Tuning a minibinder against a Bacillota methyltransferase

The target is a SAM-dependent methyltransferase from Bacillota, possibly just one domain of it: MKEFRLSPRLYAIARAAESGRHIVDVGTDHGYIPVWLALRGQTERITATDIRPGPLERAMRSAEAHGVESRIRFVLCDGLSYDGASAADSVIIAGMGGETIISILAGAPWTKSGTRLILQPQTRQDELCVWLAGEGYPLDGAVLAEDAGRLYAIISAHGDGVSRRPVFIEDVLAENRDPLLPCWLDARIAVLQKAAGGLALARSGTDGLWVGGRLQRLQSIREGI

The starting design is an 84-residue minibinder: MRREVYEARVRVRQLPNGQVELELTVKRKKDGRRELPFSRAHVQVDLAKKQVTIQLPRASDSKRLSVRTLFRILRMILKQFRRQ

Backbone model:
Amino acid sequence: MKEFRLSPRLYAIARAAESGRHIVDVGTDHGYIPVWLALRGQTERITATDIRPGPLERAMRSAEAHGVESRIRFVLCDGLSYDGASAADSVIIAGMGGETIISILAGAPWTKSGTRLILQPQTRQDELCVWLAGEGYPLDGAVLAEDAGRLYAIISAHGDGVSRRPVFIEDVLAENRDPLLPCWLDARIAVLQKAAGGLALARSGTDGLWVGGRLQRLQSIREGI
Amino acid sequence: MRREVYEARVRVRQLPNGQVELELTVKRKKDGRRELPFSRAHVQVDLAKKQVTIQLPRASDSKRLSVRTLFRILRMILKQFRRQ
Repeated sequence: MKEFRLSPRLYAIARAAESGRHIVDVGTDHGYIPVWLALRGQTERITATDIRPGPLERAMRSAEAHGVESRIRFVLCDGLSYDGASAADSVIIAGMGGETIISILAGAPWTKSGTRLILQPQTRQDELCVWLAGEGYPLDGAVLAEDAGRLYAIISAHGDGVSRRPVFIEDVLAENRDPLLPCWLDARIAVLQKAAGGLALARSGTDGLWVGGRLQRLQSIREGI
Repeated sequence: MRREVYEARVRVRQLPNGQVELELTVKRKKDGRRELPFSRAHVQVDLAKKQVTIQLPRASDSKRLSVRTLFRILRMILKQFRRQ
């Protein structure tokens, strides 16, 4: 049997998901998380989906190379739009922009009935957090992973359908005292400072106030460390 | 340098839920002197939802269709169902 090892980012995602019994990996690309779960042997049902045939083919070849292809259901579909998706107790959506994660969850309202979510947004993390809170997906936790010189936030959430005020990634990370939090905050502050300067010059309306409020919050947390 | 020669048979069955089930059975010939065992995959296609579900047999079943060949056939079949 080939030695199999996940990258730090994928490992953090897989570890966040591993207690699930019926796990679906949306946009599985290469299938490494489904293969890891299958080799571990603790997950009852594993589904790997992708909207494109190329990535799904790669996922099937990865599973084949490790002898676990018969333990994984492969579905070519858009997001969670396949028969039997609602049987999943855990959904992984990783390596996608926040807007894409929103679109996938909006198309799957059954996830508001207790489904666990493991999310790794590449962009628009704050927009995602606002949407999750408003649509009834409270955050349960977050961890940081460093991979190839970049920091990634892995969010754990669940769906209960109860609207709430937003909780942002930094709020959860601060509670956990994640050792990578100072580095993550410094990077986020730099991005928001640039955005705030650009909006002031462009005479942008309410976006400048929102960015400024986010920046002040991040700076306050950073100063408390 | 020998090419593998394939004979593919597609069985089409309409399911009660409006889906179409395709059963692909592929027979490989090597060197032309004898036939290899049948290779198979079970593929369900829902044209309305644009979804494809694939279930592969266990790796120990050497009659299984390779993933590469399966996707070549699937792409050809899906083209035939496309309306213009």

The site on the target comprises helix residues P53, L56, E57, M60, R61, E64, E69 and S70, strand residues R73 through L76, and loop residues G67, C77, S81, Y82 and D83. All structures here are models of the complex, and all binding outcomes are predictions drawn from them, not measurements. Substitutions are always in the binder, and each variant is built on, and compared with, the best design so far.

The first variant is Q51→E + L70→N + R75→Q, one substitution in the binder's fourth strand and two in its helix. The starting design has no reliable placement on the target, so its residues have no known partners. Computed binding goes down. The variant's placement is also uncertain, leaving no contacts to explain why.

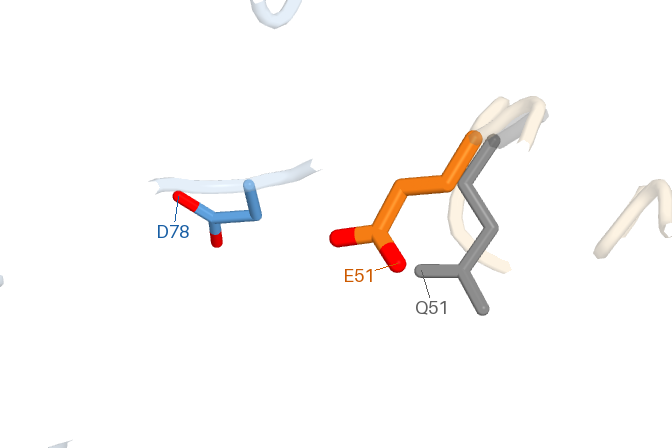
Q51→E near target D78, with the old binder laid onto the new pose, the old side chain gray, the new one orange and target residues blue. Only one of the repeated predictions is pictured each time, with dashes for its possible hydrogen bonds; the text goes by what most predictions agree on, which may be fewer bonds.

L56→K + V67→H + R75→I alters a loop and the helix, again at positions without known partners. It scores below the start. It adds polarity at 56 and 67 and removes charge at 75, but with no settled pose their effects cannot be read.

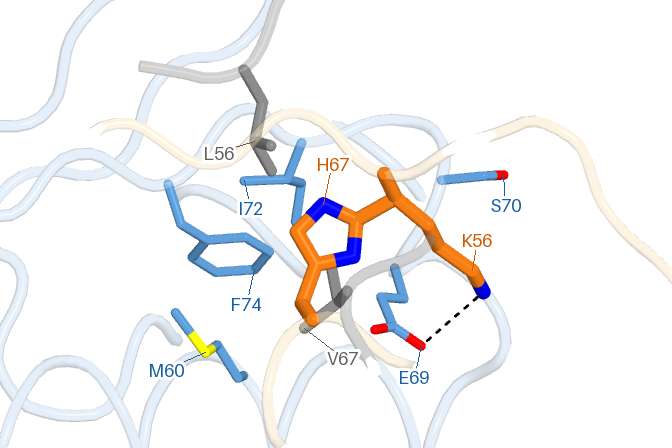
V67→H and L56→K near target M60, E69 and F74, with the old binder laid onto the new pose.

K50→R + T53→V + I54→L makes conservative swaps along the still unplaced fourth strand. Predicted affinity decreases, and no dependable interface appears.

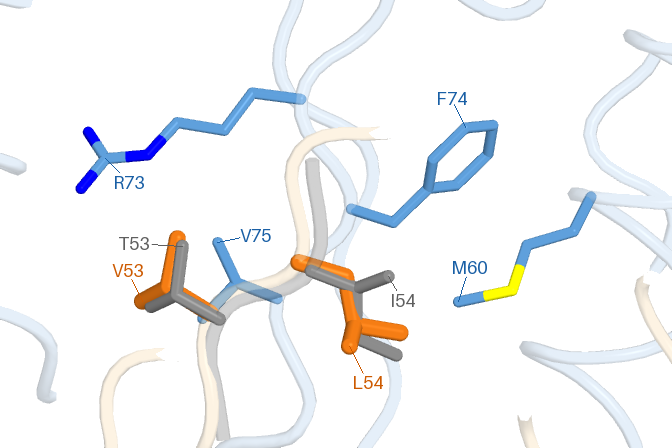
I54→L and T53→V with target M60, R73, F74 and V75.

V67→T + R68→I changes neighboring helix residues, neither with an assigned contact. The pair is predicted to impair binding, and the docking remains too uncertain to say why.

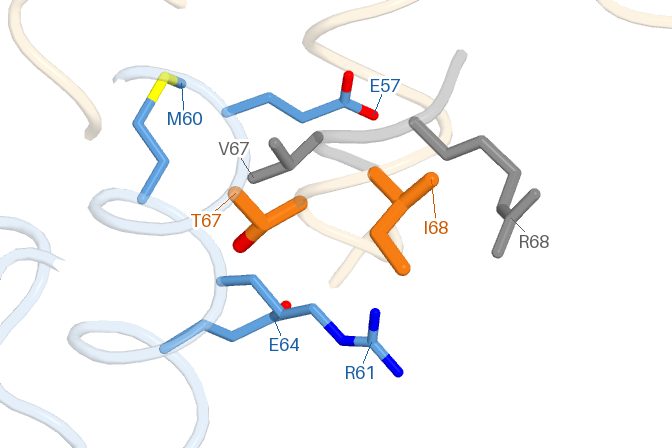
V67→T and R68→I with target E57, M60, R61 and E64.

K50→I + P57→F puts hydrophobic side chains in place of a strand lysine and a loop proline, both without known partners. Computed binding drops. The added nonpolar surface does not settle the pose.

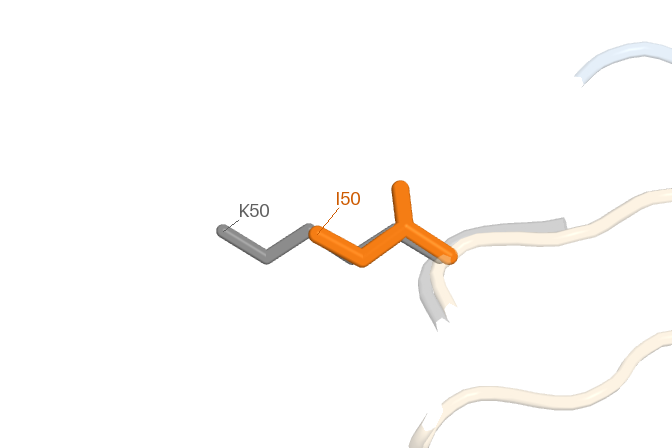
K50→I, with no target residue close enough to draw.

Q51→L replaces only the polar strand glutamine, which has no established contact, with a branched aliphatic residue. It scores below the start and still lacks a trustworthy placement.

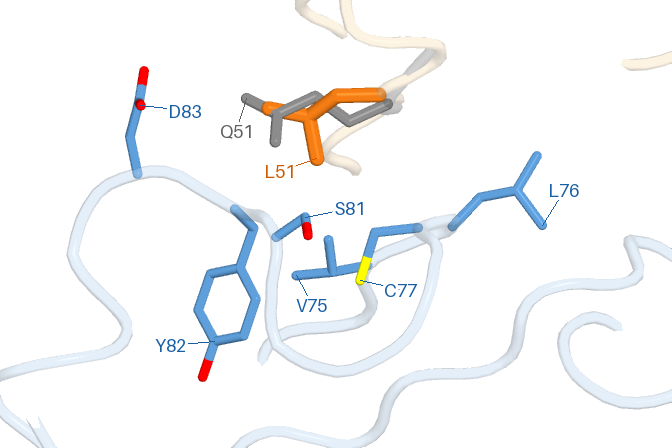
Q51→L with target C77, Y82 and D83.

Q51→F replaces the same glutamine with an aromatic residue. Predicted affinity increases, and this becomes the best design so far. The binder now has a defined pose, with F51 resting against target C77, Y82 and D83. Since leucine did not achieve this, hydrophobicity alone seems insufficient; a broad, flat ring probably fits better beside the target's tyrosine.

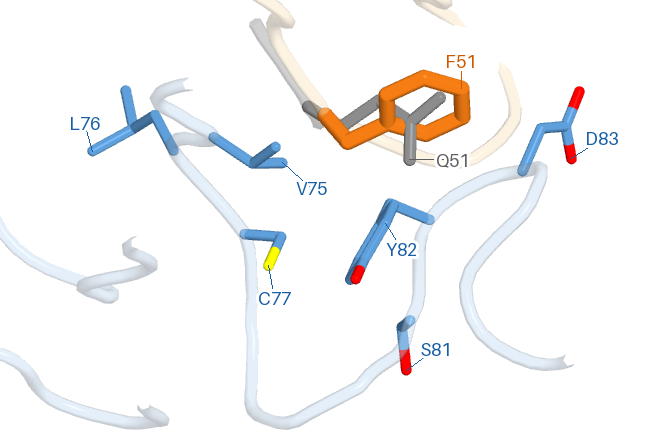
Q51→F with target C77, Y82 and D83.

F51→K exchanges that ring, and its packing against target C77, Y82 and D83, for a flexible positive side chain. Computed binding goes down sharply, and the defined pose disappears. Any attraction to target D83 apparently cannot replace the ring.

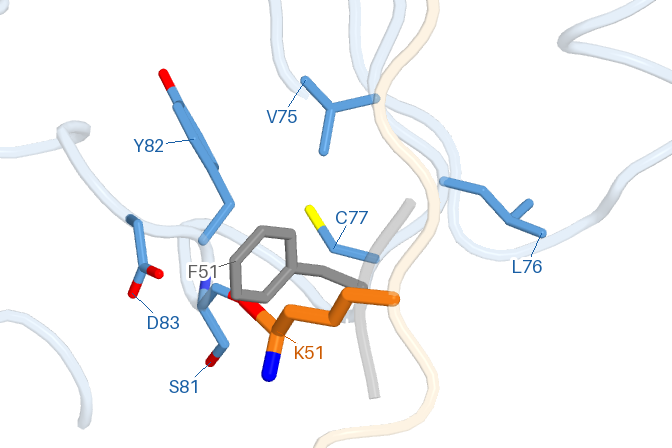
F51→K with target C77, Y82 and D83.

Q84→S shortens the binder's C-terminal residue, which has no lasting contact with the target. Predicted affinity is about unchanged. Serine makes no steady contact either, and F51 remains the only substitution kept.

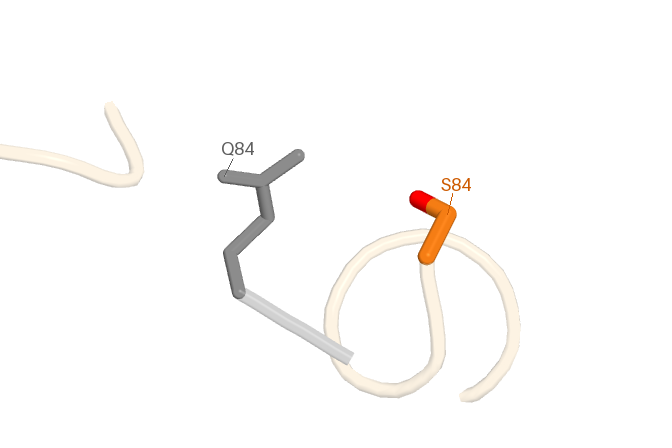
Q84→S, with the old binder laid onto the new pose and no target residue close enough to draw.

A59→I + L78→Y enlarges a loop residue that grazes target E69 and a helix residue that grazes target L76. The variant scores about level and is not kept. I59 still only grazes, while Y78 packs against target P53 and L76. However, binder F71 loses target M60, and binder R75 loses its salt bridge to target E57, so gains and losses may cancel.

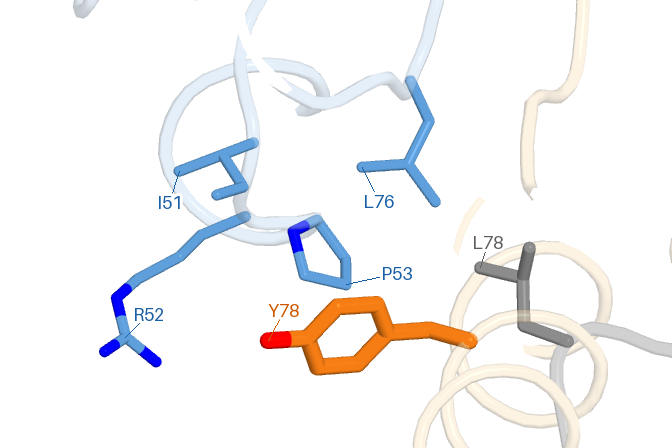
L78→Y with target P53 and L76.

Q19→Y + V52→F changes a second-strand residue that hydrogen-bonds to target D83 and a fourth-strand residue that packs on target L76 and pairs with its backbone. The pair is predicted to impair binding severely, and the pose becomes undefined. A ring at 52 may crowd the strand pairing, or the Q19 bond may be missed; this variant cannot distinguish them.

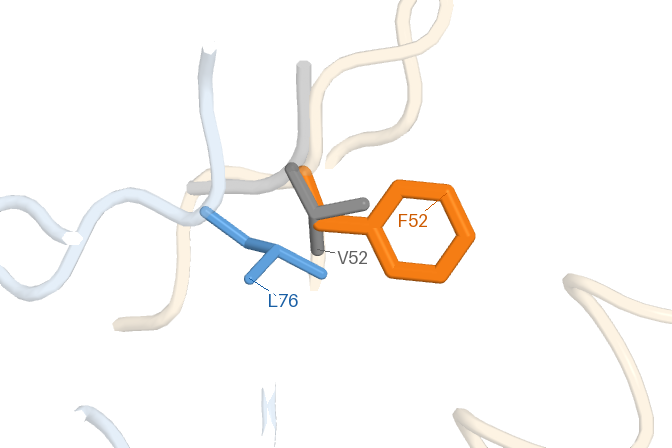
V52→F with target L76.

In L56→Q + R58→M + R75→K, the binder's loop leucine starts out against target M60 and E69, R58 against target S70, and R75 in a salt bridge with target E57. Predicted affinity decreases. Q56 and M58 only brush the target and K75 has no steady partner, although binder V67 gains contact with target E57. Looser loop packing is a plausible cause, particularly with a polar amide beside the target's methionine.

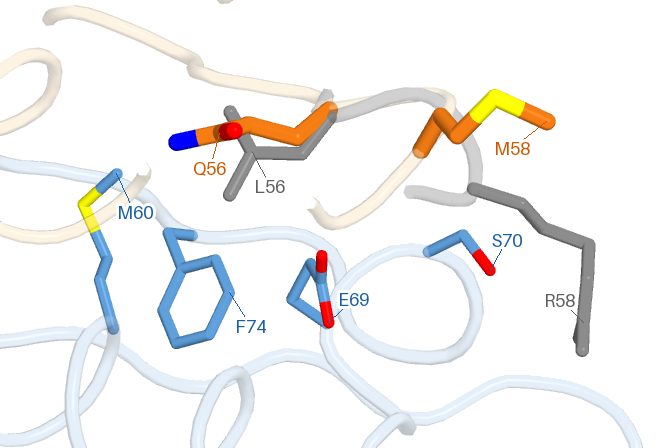
L56→Q and R58→M with target M60, E69, S70 and F74.

R75→Q alone removes the charge that pairs with target E57. Computed binding holds about steady, and the substitution is not kept. Q75 just brushes target P53, while binder L56 gains target F74 and binder R64 loses target E69. The salt bridge seems dispensable, suggesting that the previous variant's decline arose in the loop.

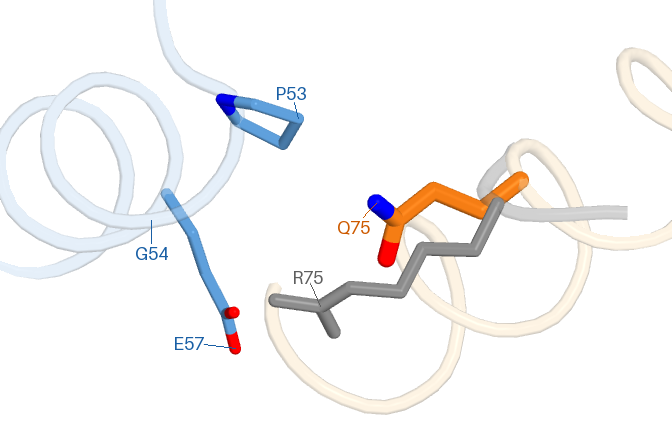
R75→Q with target P53, G54 and E57.

F51→H puts a smaller, polar ring where phenylalanine meets target C77, Y82 and D83. It scores far below the best design so far and has no reliable pose. Taken with leucine and lysine, this suggests the position needs both a sizable ring and a nonpolar face.

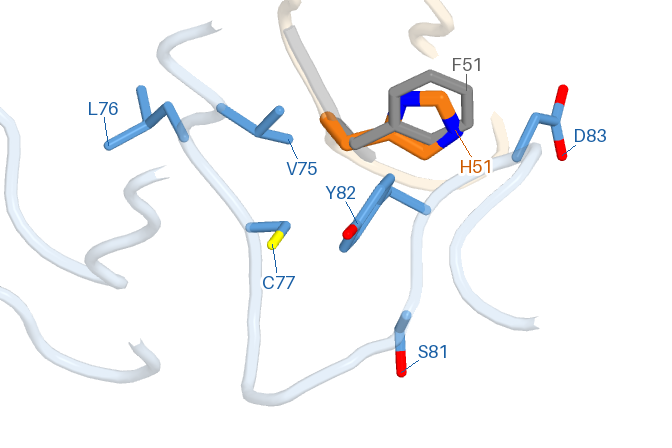
F51→H with target C77, Y82 and D83.

T53→I changes a fourth-strand residue that lies against target R73. It is predicted to improve binding and is carried forward. I53 reaches target V75 as well as R73, probably because it keeps threonine's strand-friendly branching while offering more nonpolar surface. Elsewhere, binder L56 gains target F74 and V67 gains a backbone hydrogen bond to target E64. Binder F51 loses target C77, and R64 lets go of target E64 and E69.

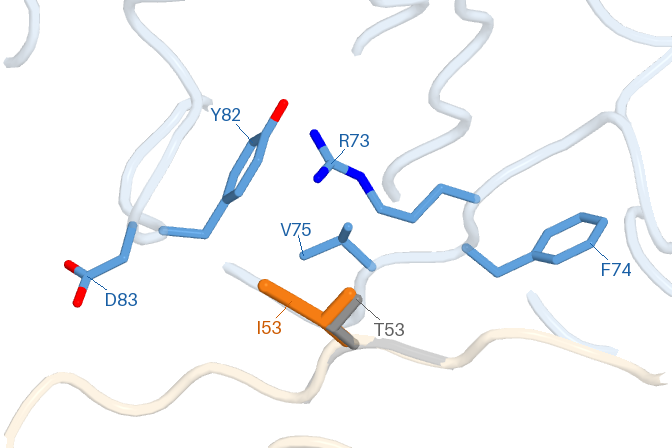
T53→I with target R73, F74 and V75.

Q55→D + A59→V + R64→W starts from a strand glutamine bonded to the backbone of target S70, a loop alanine with a backbone hydrogen bond to target E69, and a loop arginine now without a steady partner. Computed binding goes up, and all three are kept. D55 forms a salt bridge with target R73, V59 keeps the bond and adds packing on E69, and W64 makes no lasting contact. Binder S60 gains a backbone hydrogen bond to target E69, while R58 leaves target S70. Charge pairing and a snugger loop are both plausible contributors.

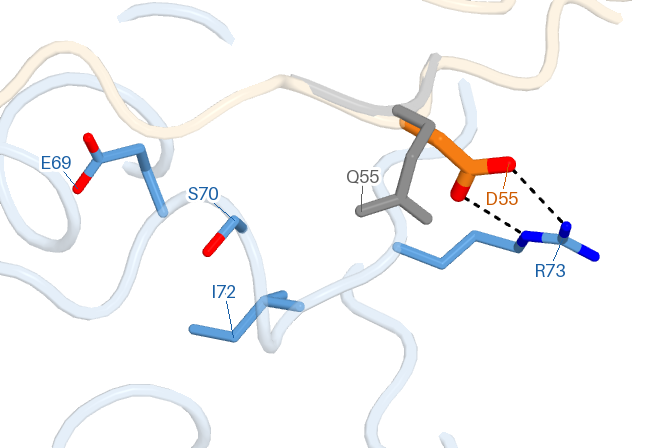
Q55→D with target E69, S70, I72 and R73.

I54→Y + R75→S changes a strand residue that packs on target M60 and pairs with the backbone of target F74, and a helix residue now resting on target P53. The variant scores higher and becomes the best design so far. Y54 retains the backbone bond and spreads across target L56, M60 and F74, while S75 has no steady contact. Binder V67 takes up the contact with target E69 that binder L56 loses. Fuller coverage of this hydrophobic patch likely helps, though the tyrosine is not tested alone.

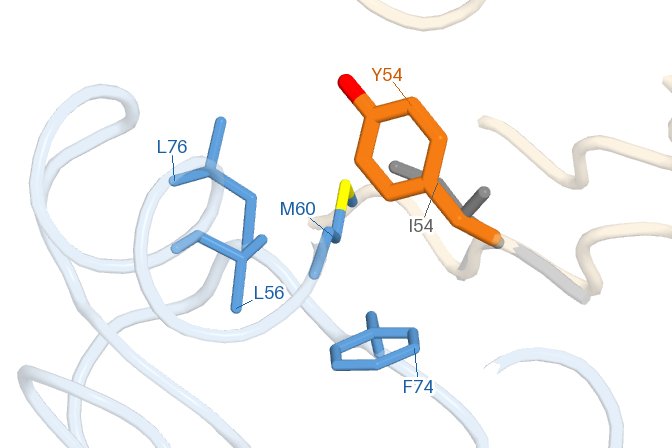
I54→Y with target L56, M60, F74 and L76.

W64→S + R72→K + L78→M alters one loop and two helix residues, none in lasting contact with the target. Predicted affinity decreases steeply. The replacements make no steady contacts either, but binder S60 loses target E64 and E69, and V67 loses target E69. The effect is presumably indirect, perhaps through the shape of the loop or helix, and cannot be pinned on one substitution.

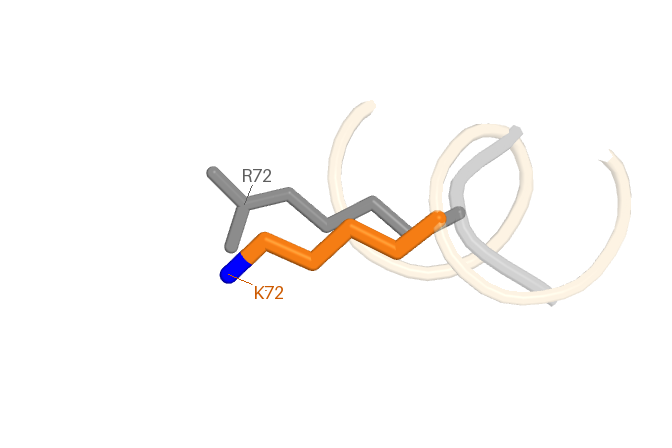
R72→K, with no target residue close enough to draw.

The best design overall carries Q51→F + T53→I + I54→Y + Q55→D + A59→V + R64→W + R75→S. It has a confidently modeled interface and computed binding far above the start: MRREVYEARVRVRQLPNGQVELELTVKRKKDGRRELPFSRAHVQVDLAKKFVIYDLPRVSDSKWLSVRTLFRILSMILKQFRRQ

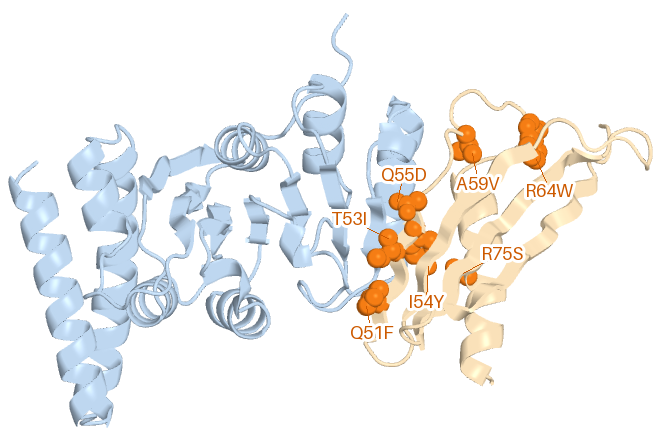
The final complex, with the target pale blue, the binder pale orange and side chains that differ from the start as orange spheres.

The predictions favor a binder whose fourth strand pairs with the target's strand, binder V52 with target L76 and binder Y54 with target F74. Position 51 wants phenylalanine against target C77, Y82 and D83, rather than leucine, histidine or lysine. Position 53 favors a branched hydrophobic residue over target R73 and V75. The best design also has an aromatic at 54 over target L56, M60 and F74, and an acid at 55 facing target R73, though each arrived with other changes.

Around this strand, binder L56, V67 and F71 supply nonpolar cover for target M60, and V59 and S60 hold target E64 and E69. Binder Q19 and K49 give target D83 polar partners, although binder D46 places a like charge close by. Position 75 appears not to need its charge. The grouped substitutions suggest avoiding extra bulk at 19 and 52 and a polar residue at 56, and caution against changing 64, 72 and 78 together merely because they lack direct contacts.